Designing a minibinder against a carboxymuconolactone decarboxylase-like protein

The target is a bacterial protein containing a carboxymuconolactone decarboxylase-like domain. The site spans several helices and loops in the first half of its chain.

Target sequence: MARIPLPTRETYPDTERWDKQAARGPILNIQRAFMSNPEIRLDAFGAWKGSGLSTRARELVILRCAFVQESGYEWHQHVRIARDAGISDADIDAVRTWPTATAFSGDERALLAYVDEMAQKRRPSDEAFEAMSNGRTPAEVLGVTYLVSLYFALARVMSALDLETETAFVGWEIGKK

The binder has 63 residues and two helices. Starting sequence: MKRKRTKEDEEEDEELDKEIEELLEEAKEFFRKQNPGLSDEQIEKLAKDFVQIMQPFMGVDRN

Backbone model:
């Protein structure tokens, strides 16, 4: 049960606006949380575009963010997106143990290492930063760093508020095969 | 507490619909550019899933 009340069709001030939103697809619990405070604006599409990452690399990064932050919600959402982008279940699972996996390119490994250092340290090491930065513009370096930070923040919000995974998702558990 | 709907609310809804449709088309272009090997059907699915996730976060047209 979420630690704050999430809006429902019945409690949301504008029923017609709720119904228009619901007609576009199921309203996710994270979306309901943010609908309760419209002063908070989030440009996740800008974060995706600004990273300069391929769809595969971006999803691997986000999956690693979810794993290291222990966010089942973020993990399950992005398993679905990764599958739709053509990333194999084997590669998705390998994100959990990436240092020993053989599925990832040198750049993908540099990105995954960067996520880990961003989680473990106040400042990523010069080695991890330089490996991530190789082949990227300064704008893209900022974009990757911001994307990682954003998904850490989202994972923390969802965990702190006990936001539940929607019942429409089949129960994928982080680390299970 | 339910709000009384106004013509301004209807105009905001129409503006939001337009921005969501624009977001969907932008997302399709984005995914197509990044994933030249995916079919149009796969691209549309990615873009629709993305828009579903993003629209409450966009802050668009809460005027």
């Amino acid at each position: 049960m979420a630690r704050i009340p999430l809006p429902t069709r019945e409690t949301y001030p504008d029923t017609e606006r709720w119904d228009k939103q619901a007609a576009r697809g199921p309203i996710l619990n994270i979306q309901r949380a943010f609908m309760s405070n419209p002063e908070i604006r989030l440009d996740a599409f800008g974060a995706w575009k600004g990273s300069g990452l391929s769809t595969r690399a971006r999803e691997l990064v986000i999956l690693r963010c979810a794993f290291v932050q222990e966010s089942g919600y973020e993990w399950h959402q992005h398993v679905r997106i990764a599958r739709d982008a053509g990333i194999s279940d084997a590669d998705i699972d390998a994100v959990r143990t990436w240092p020993t996996a053989t599925a990832f390119s040198g750049d993908e490994r540099a990105l995954l290492a960067y996520v880990d250092e961003m989680a473990q340290k106040r400042r990523p090491s010069d080695e991890a930063f330089e490996a991530m930065s190789n082949g990227r513009t300064p704008a893209e370096v900022l974009g990757v760093t911001y994307l990682v930070s954003l998904y850490f923040a989202l994972a923390r919000v969802m965990s702190a508020l006990d936001l539940e995974t929607e019942t429409a998702f089949v129960g994928w558990e982080i680390g299970k095969k | 507490m339910k709000r009384k709907r106004t013509k301004e609310d209807e105009e905001e809804d129409e503006e939001l619909d337009k921005e969501i449709e624009e977001l969907l088309e932008e997302a399709k272009e984005f995914f197509r550019k990044q994933n030249p090997g995916l079919s149009d059907e796969q691209i549309e699915k990615l873009a629709k899933d993305f828009v579903q996730i993003m629209q409450p976060f966009m802050g668009v047209d809460r005027n």

One end of the site is charged, with target residues D14, E16, R17, K20 and R24. Elsewhere the target offers aromatic surface at F34, F45 and W48, hydrogen-bonding groups at T55 and R58, and a helix carrying I81, D84 and A85. All structures and outcomes here come from computer prediction, not from experiment. Every change is made in the binder, and each variant is compared with the parent sequence, the best design up to that point.

1. Changing Q34->M and L46->I has a negative predicted effect. Q34 hydrogen-bonds to the target's T55, R58 and L53 backbone, whereas methionine lacks the polar amide and only rests against S54. At position 46, isoleucine keeps contact with target D84 but loses A85. Either loss could be responsible, and the parent stays.

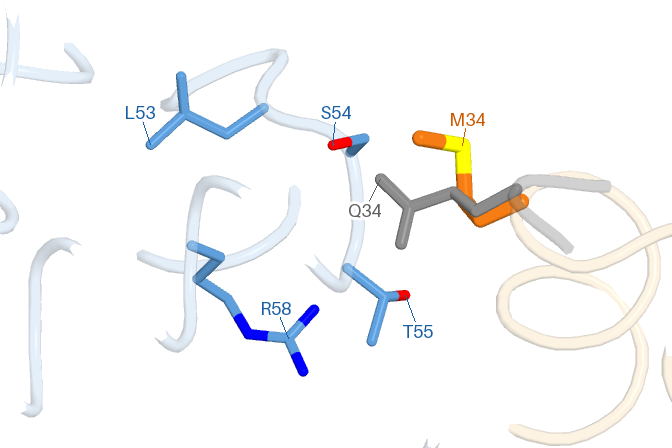
Q34->M beside target L53, S54, T55 and R58, with the old side chain gray, the new one orange and target residues blue. Here and below, any dashes link polar atoms that lie close in one sampled model; the text goes by what most predictions agree on, which may be fewer bonds.

2. With L38->A, Q52->E and M58->Q, predicted binding is about the same. E52 trades a hydrogen bond to the target's P26 backbone for a salt bridge with R80. Q58 reaches the backbone of target L42, and A38 gives up a faint contact with A85. Binder E26 also loses its salt bridge to target K49. Gains and losses may cancel, and none of the changes is kept.

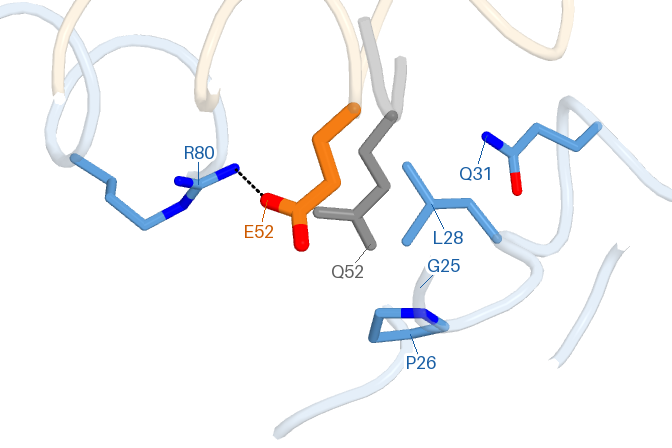
Q52->E near target P26, Q31 and R80.

3. The variant with R5->L, D9->S and E26->T is predicted to bind worse. R5 forms salt bridges with target D14 and E16, and D9 bonds through its backbone to R17, but neither replacement holds a steady contact. T26 still meets target F45 but cannot form a salt bridge with K49. Binder K2 loses backbone partners too, suggesting a loosened N-terminus. The parent stays.

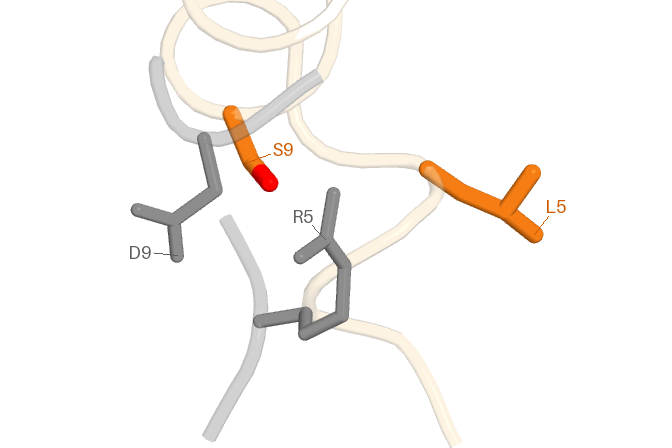
R5->L and D9->S, with the old binder laid onto the new pose and no target residue close enough to draw.

4. The predicted effect of E12->F, F31->Y and F57->H is positive. F12 replaces a salt bridge to target R17 with packing, which suits arginine's flat head and long stem. Y31 lies against target W48 as F31 did. H57 loses phenylalanine's contacts with target I30, F34 and L42, while binder Q52 gains a hydrogen bond to target Q31. These contacts do not readily explain the gain. All three changes enter the parent.

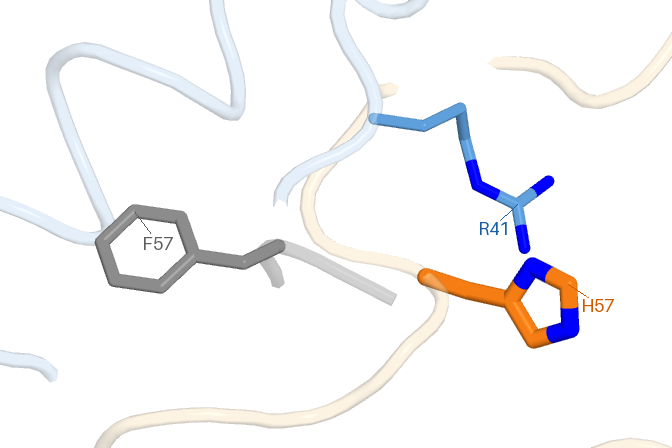
F57->H near target R41, with the old binder laid onto the new pose.

5. For F30->R and N35->S, the predicted effect is negative. F30 sits among target F45, W48, K49 and R58, but arginine only grazes W48, and its charge is probably unwelcome near two basic residues. The shorter S35 loses asparagine's hydrogen bond to target T55. Neighboring binder Q34 sheds contacts as well, so the whole end of the first helix seems to loosen. Both changes are dropped.

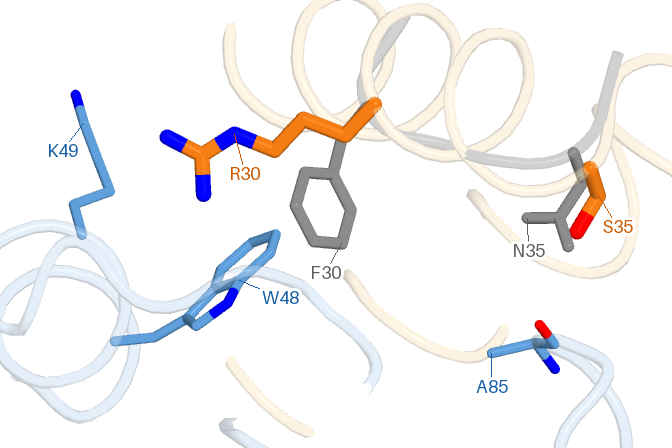
F30->R and N35->S near target W48, K49 and A85, with the old binder laid onto the new pose.

6. On its own, L46->M is predicted to bind worse, so leucine stays. Both side chains touch target D84 and A85, although binder K45 stops packing against D84. The contacts say little more, but leucine's particular shape may seat this part of the second helix better.

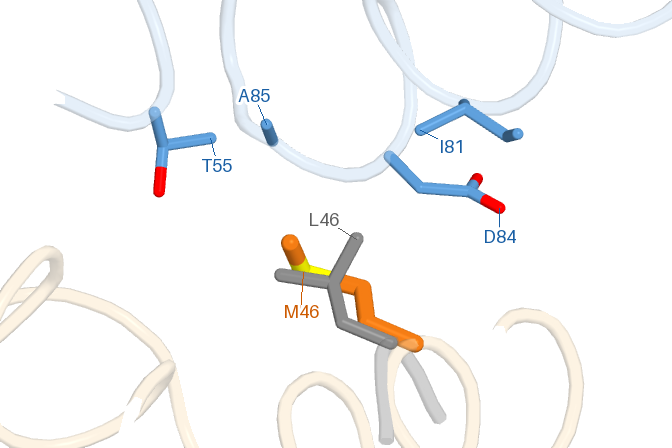
L46->M among target T55, I81, D84 and A85.

7. Combining F12->L, L46->F and I53->V gives a negative predicted effect. L12 still lies against target R17, but the bulkier F46 loses A85, and V53 touches L28 in place of I81. Binder K45 again stops packing on target D84, and binder Q34 and Q52 each lose a hydrogen bond. A poor fit at position 46 is one possible cause, and the parent is retained.

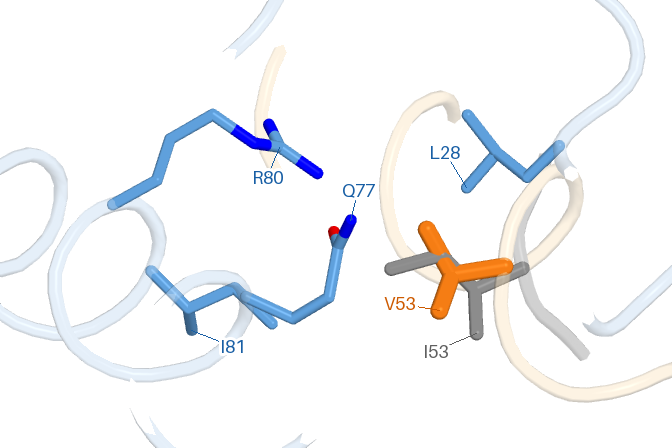
I53->V near target L28, Q77, R80 and I81.

8. M54->L with Q55->L leaves predicted binding essentially unchanged. L54 adds target W48 to methionine's contact with A44, while L55 cannot reproduce glutamine's hydrogen bond to target Q21. Extra packing may offset the lost polar contact, or neither may matter much. The parent stays.

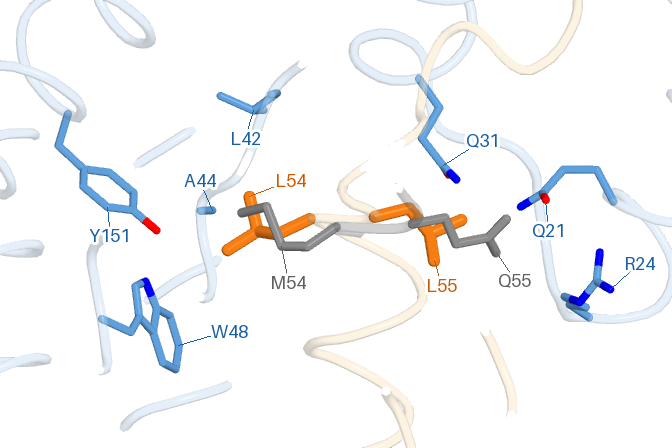
M54->L and Q55->L near target Q21, Q31, A44 and W48.

9. The predicted effect of D49->W, Q55->S and P56->Q is neutral. D49 forms a salt bridge with target R80 but also sits near the like charge of D84. Tryptophan removes both interactions and spreads over target L28, R80 and I81. S55 only brushes target Q21, and position 56 has no steady partner before or after. The added bulk brings no net benefit in this combination, which is not kept.

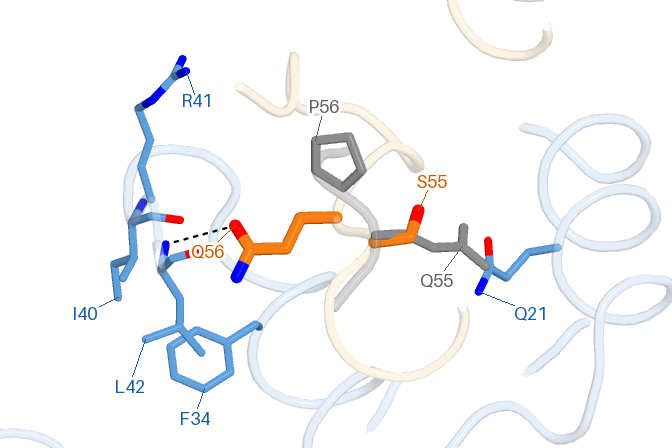
P56->Q and Q55->S near target Q21, F34 and L42, with the old binder laid onto the new pose.

10. A variant carrying F12->L, L46->V and V60->Y is predicted to bind worse. L12 keeps target R17, V46 keeps D84 and A85, and Y60 settles against R41, while binder Q52 loses contacts with target G25 and Q31. The cause is unclear, though the changes at positions 12 and 46 echo variant 7. The parent stands.

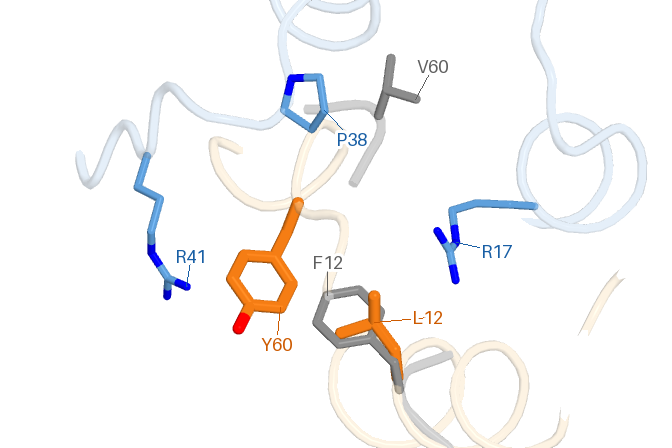
V60->Y and F12->L near target R17, P38 and R41, with the old binder laid onto the new pose.

11. Together, L46->M, F50->A and P56->H have a negative predicted effect. M46 shifts from target D84 toward T55, the small A50 keeps W48 but loses F45, and H56 picks up L42. Binder A27 and M54 now touch target F45. Since L46->M is unfavorable alone, this result cannot establish the cost of alanine at position 50. All three are dropped.

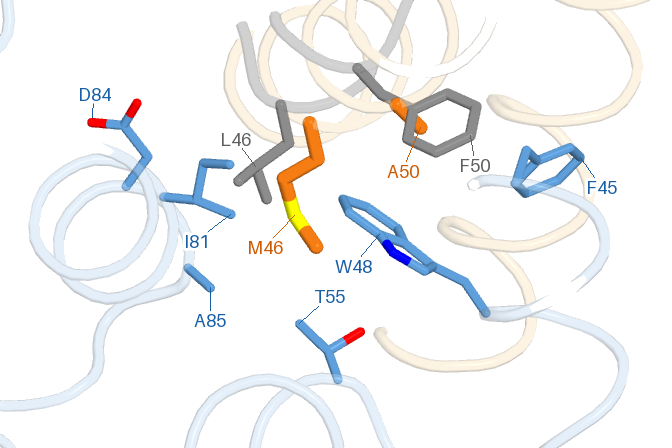
L46->M and F50->A near target F45, W48, T55, D84 and A85.

12. With D49->S and Q55->E, the design is predicted to bind better. Serine keeps a link to target R80, now a hydrogen bond, without placing a negative charge near D84. E55 loses the hydrogen bond to target Q21 and has no steady partner, while binder F50 gains target A44 and binder H57 gains R41. Relief of repulsion may help, but variant 9 also removes that charge without a net gain. Both changes are carried forward.

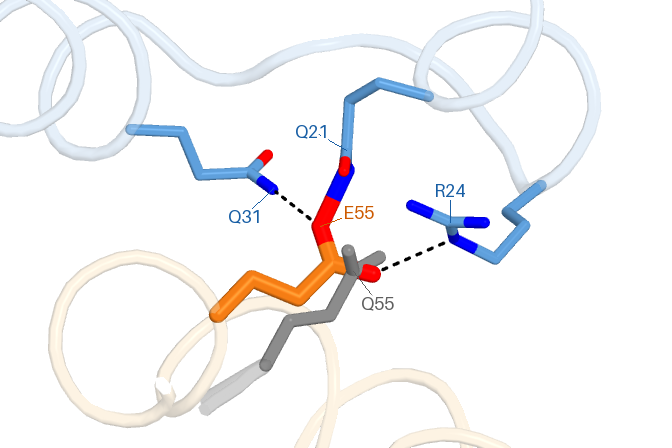
Q55->E near target Q21, R24 and Q31.

13. I53->M makes no appreciable predicted difference. Isoleucine rests on target I81, whereas the longer methionine reaches L28, I30, Y73 and Q77. Touching more residues need not improve a design, perhaps because a flexible side chain pays a price for being held still. Isoleucine stays.

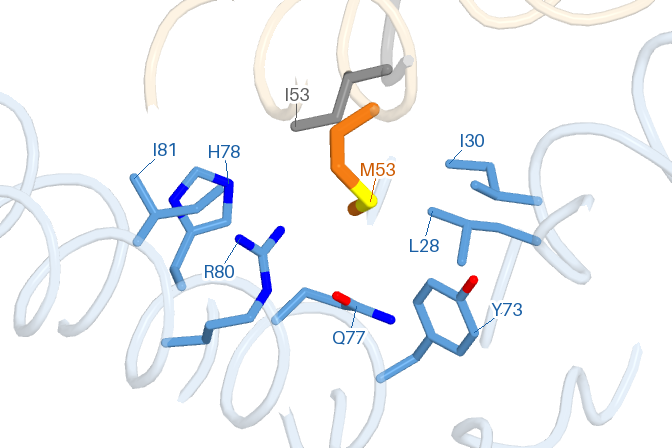
I53->M among target L28, I30, Y73, Q77 and I81.

14. The combination Y31->F, M54->E and H57->F is predicted to bind worse. F31 still meets target W48. E54 gains hydrogen bonds to the backbone of target A44 and F45 but brings a negative charge close to D43. F57 packs against target F34 and L42, losing histidine's contact with R41 and its bond to the L42 backbone. Repulsion at position 54 is a plausible cause, though it is not isolated. The parent stays.

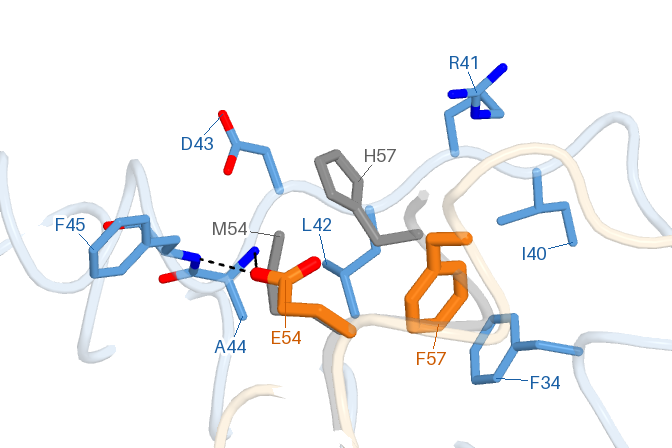
M54->E and H57->F near target F34, L42, D43, A44 and F45.

15. For R5->H, D13->E and M54->L, the predicted effect is negative. H5 hydrogen-bonds to target D14 and E16 but loses arginine's salt bridges. E13 loses target R17 and K20 and lies near those same two acids, and binder D9 also loses its salt bridge to R17. L54 adds contact with target W48 and Y151. As M54->L is tolerated in variant 8, disrupted charge pairing is the likelier explanation. Nothing is kept.

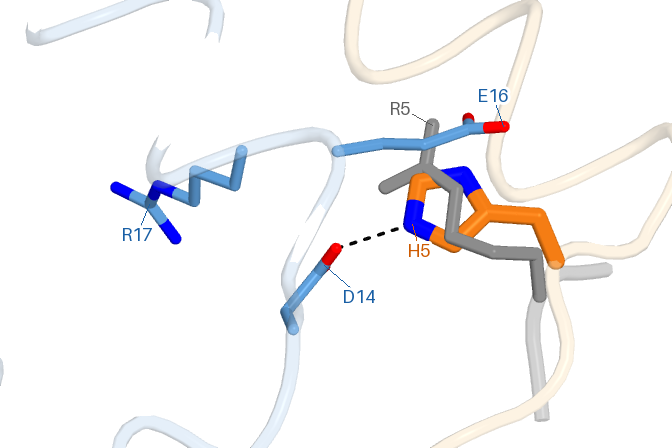
R5->H beside target D14, E16 and R17.

16. The single change K45->Y is predicted to bind far worse. Lysine both packs against target D84 and forms a salt bridge with it. Tyrosine keeps the packing and adds a hydrogen bond to target R80, but carries no charge. A positive side chain near D84 therefore seems valuable, although the ring's bulk could also contribute. Lysine is retained.

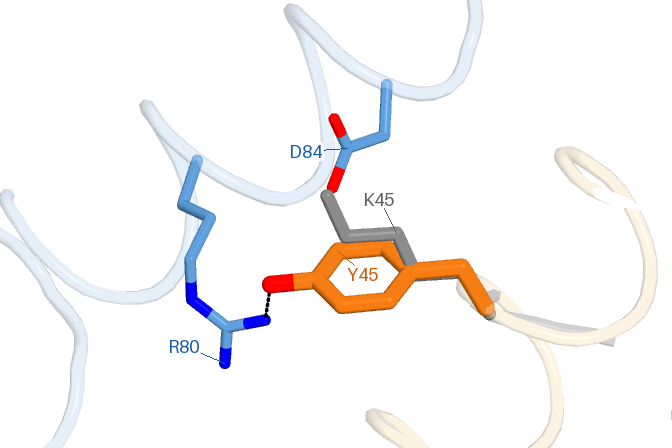
K45->Y beside target R80 and D84.

17. By itself, F50->I has a positive predicted effect. Isoleucine keeps target F45 and W48 while giving up A44. Binder M54, E55 and P56 gain contact with target D43, Q21 and M35 respectively, and binder D13 loses K20. The more compact hydrophobic side chain may let the end of the second helix settle closer. I50 joins the parent.

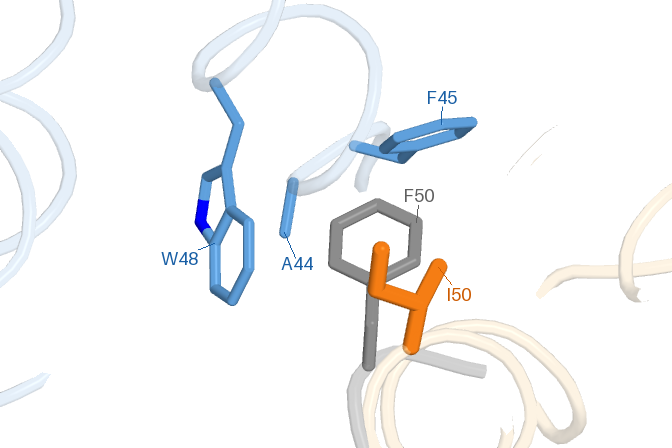
F50->I beside target A44, F45 and W48.

18. With S49->H and H57->F, predicted binding stays level. H49 adds packing on target R80 and a hydrogen bond to D84 to serine's contact with I81. F57 keeps the packing against target F34, R41 and L42 but loses histidine's bonds to the I40 and L42 backbone. The two changes may offset each other, and neither is kept.

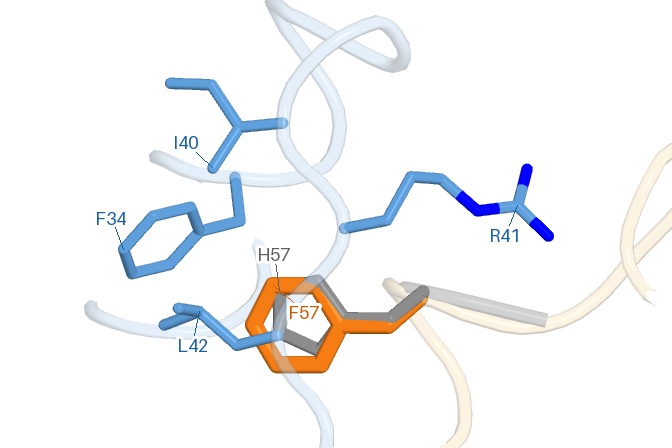
H57->F among target F34, I40, R41 and L42.

The best design is variant 17, which carries E12->F, F31->Y, D49->S, F50->I, Q55->E and F57->H. It is predicted to bind far better than the starting design, and its interface is modelled with confidence.

Final sequence: MKRKRTKEDEEFDEELDKEIEELLEEAKEFYRKQNPGLSDEQIEKLAKSIVQIMEPHMGVDRN

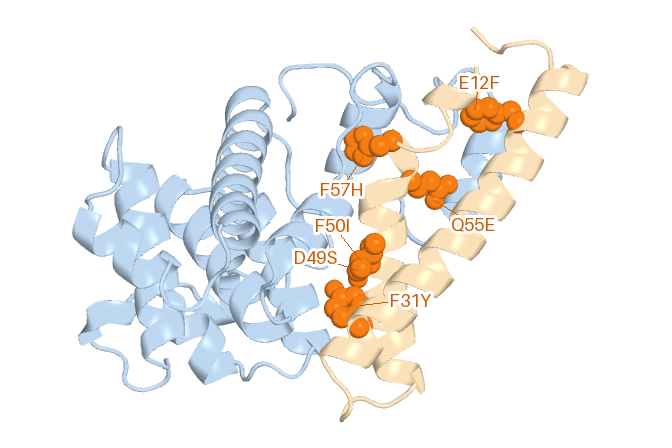
The final complex, with the target pale blue, the binder pale orange and the side chains that differ from the start shown as orange spheres.

Against this target, the predictions favor hydrophobic packing in the middle of the interface. Binder F30 and I50 cover target F45 and W48, with position 50 preferring isoleucine to phenylalanine. Near target I81, D84 and A85, they favor leucine at binder position 46, since every variant replacing it is predicted to bind worse, although only methionine is tested alone. Lysine at position 45 has strong support, even though the final model shows it packing on target D84 without the salt bridge.

Around that core, the predictions favor matched charges and hydrogen bonds, on evidence from combined changes. Binder R5 pairs with target D14 and E16, binder D9 and D13 with R17, and binder E55 with R24 in the final model. The amides of binder Q34 and N35 hold the target's T55 region. Binder H57 bonds to the target backbone at I40 and L42, though neither it nor F12, Y31, S49 or E55 can be credited individually.

The predictions argue against tyrosine at position 45 and, less firmly, against arginine at 30, an acid at 54 beside target D43, and loss of the N-terminal salt bridges. Adding contacts, as at positions 49 and 53, does not by itself improve predicted binding.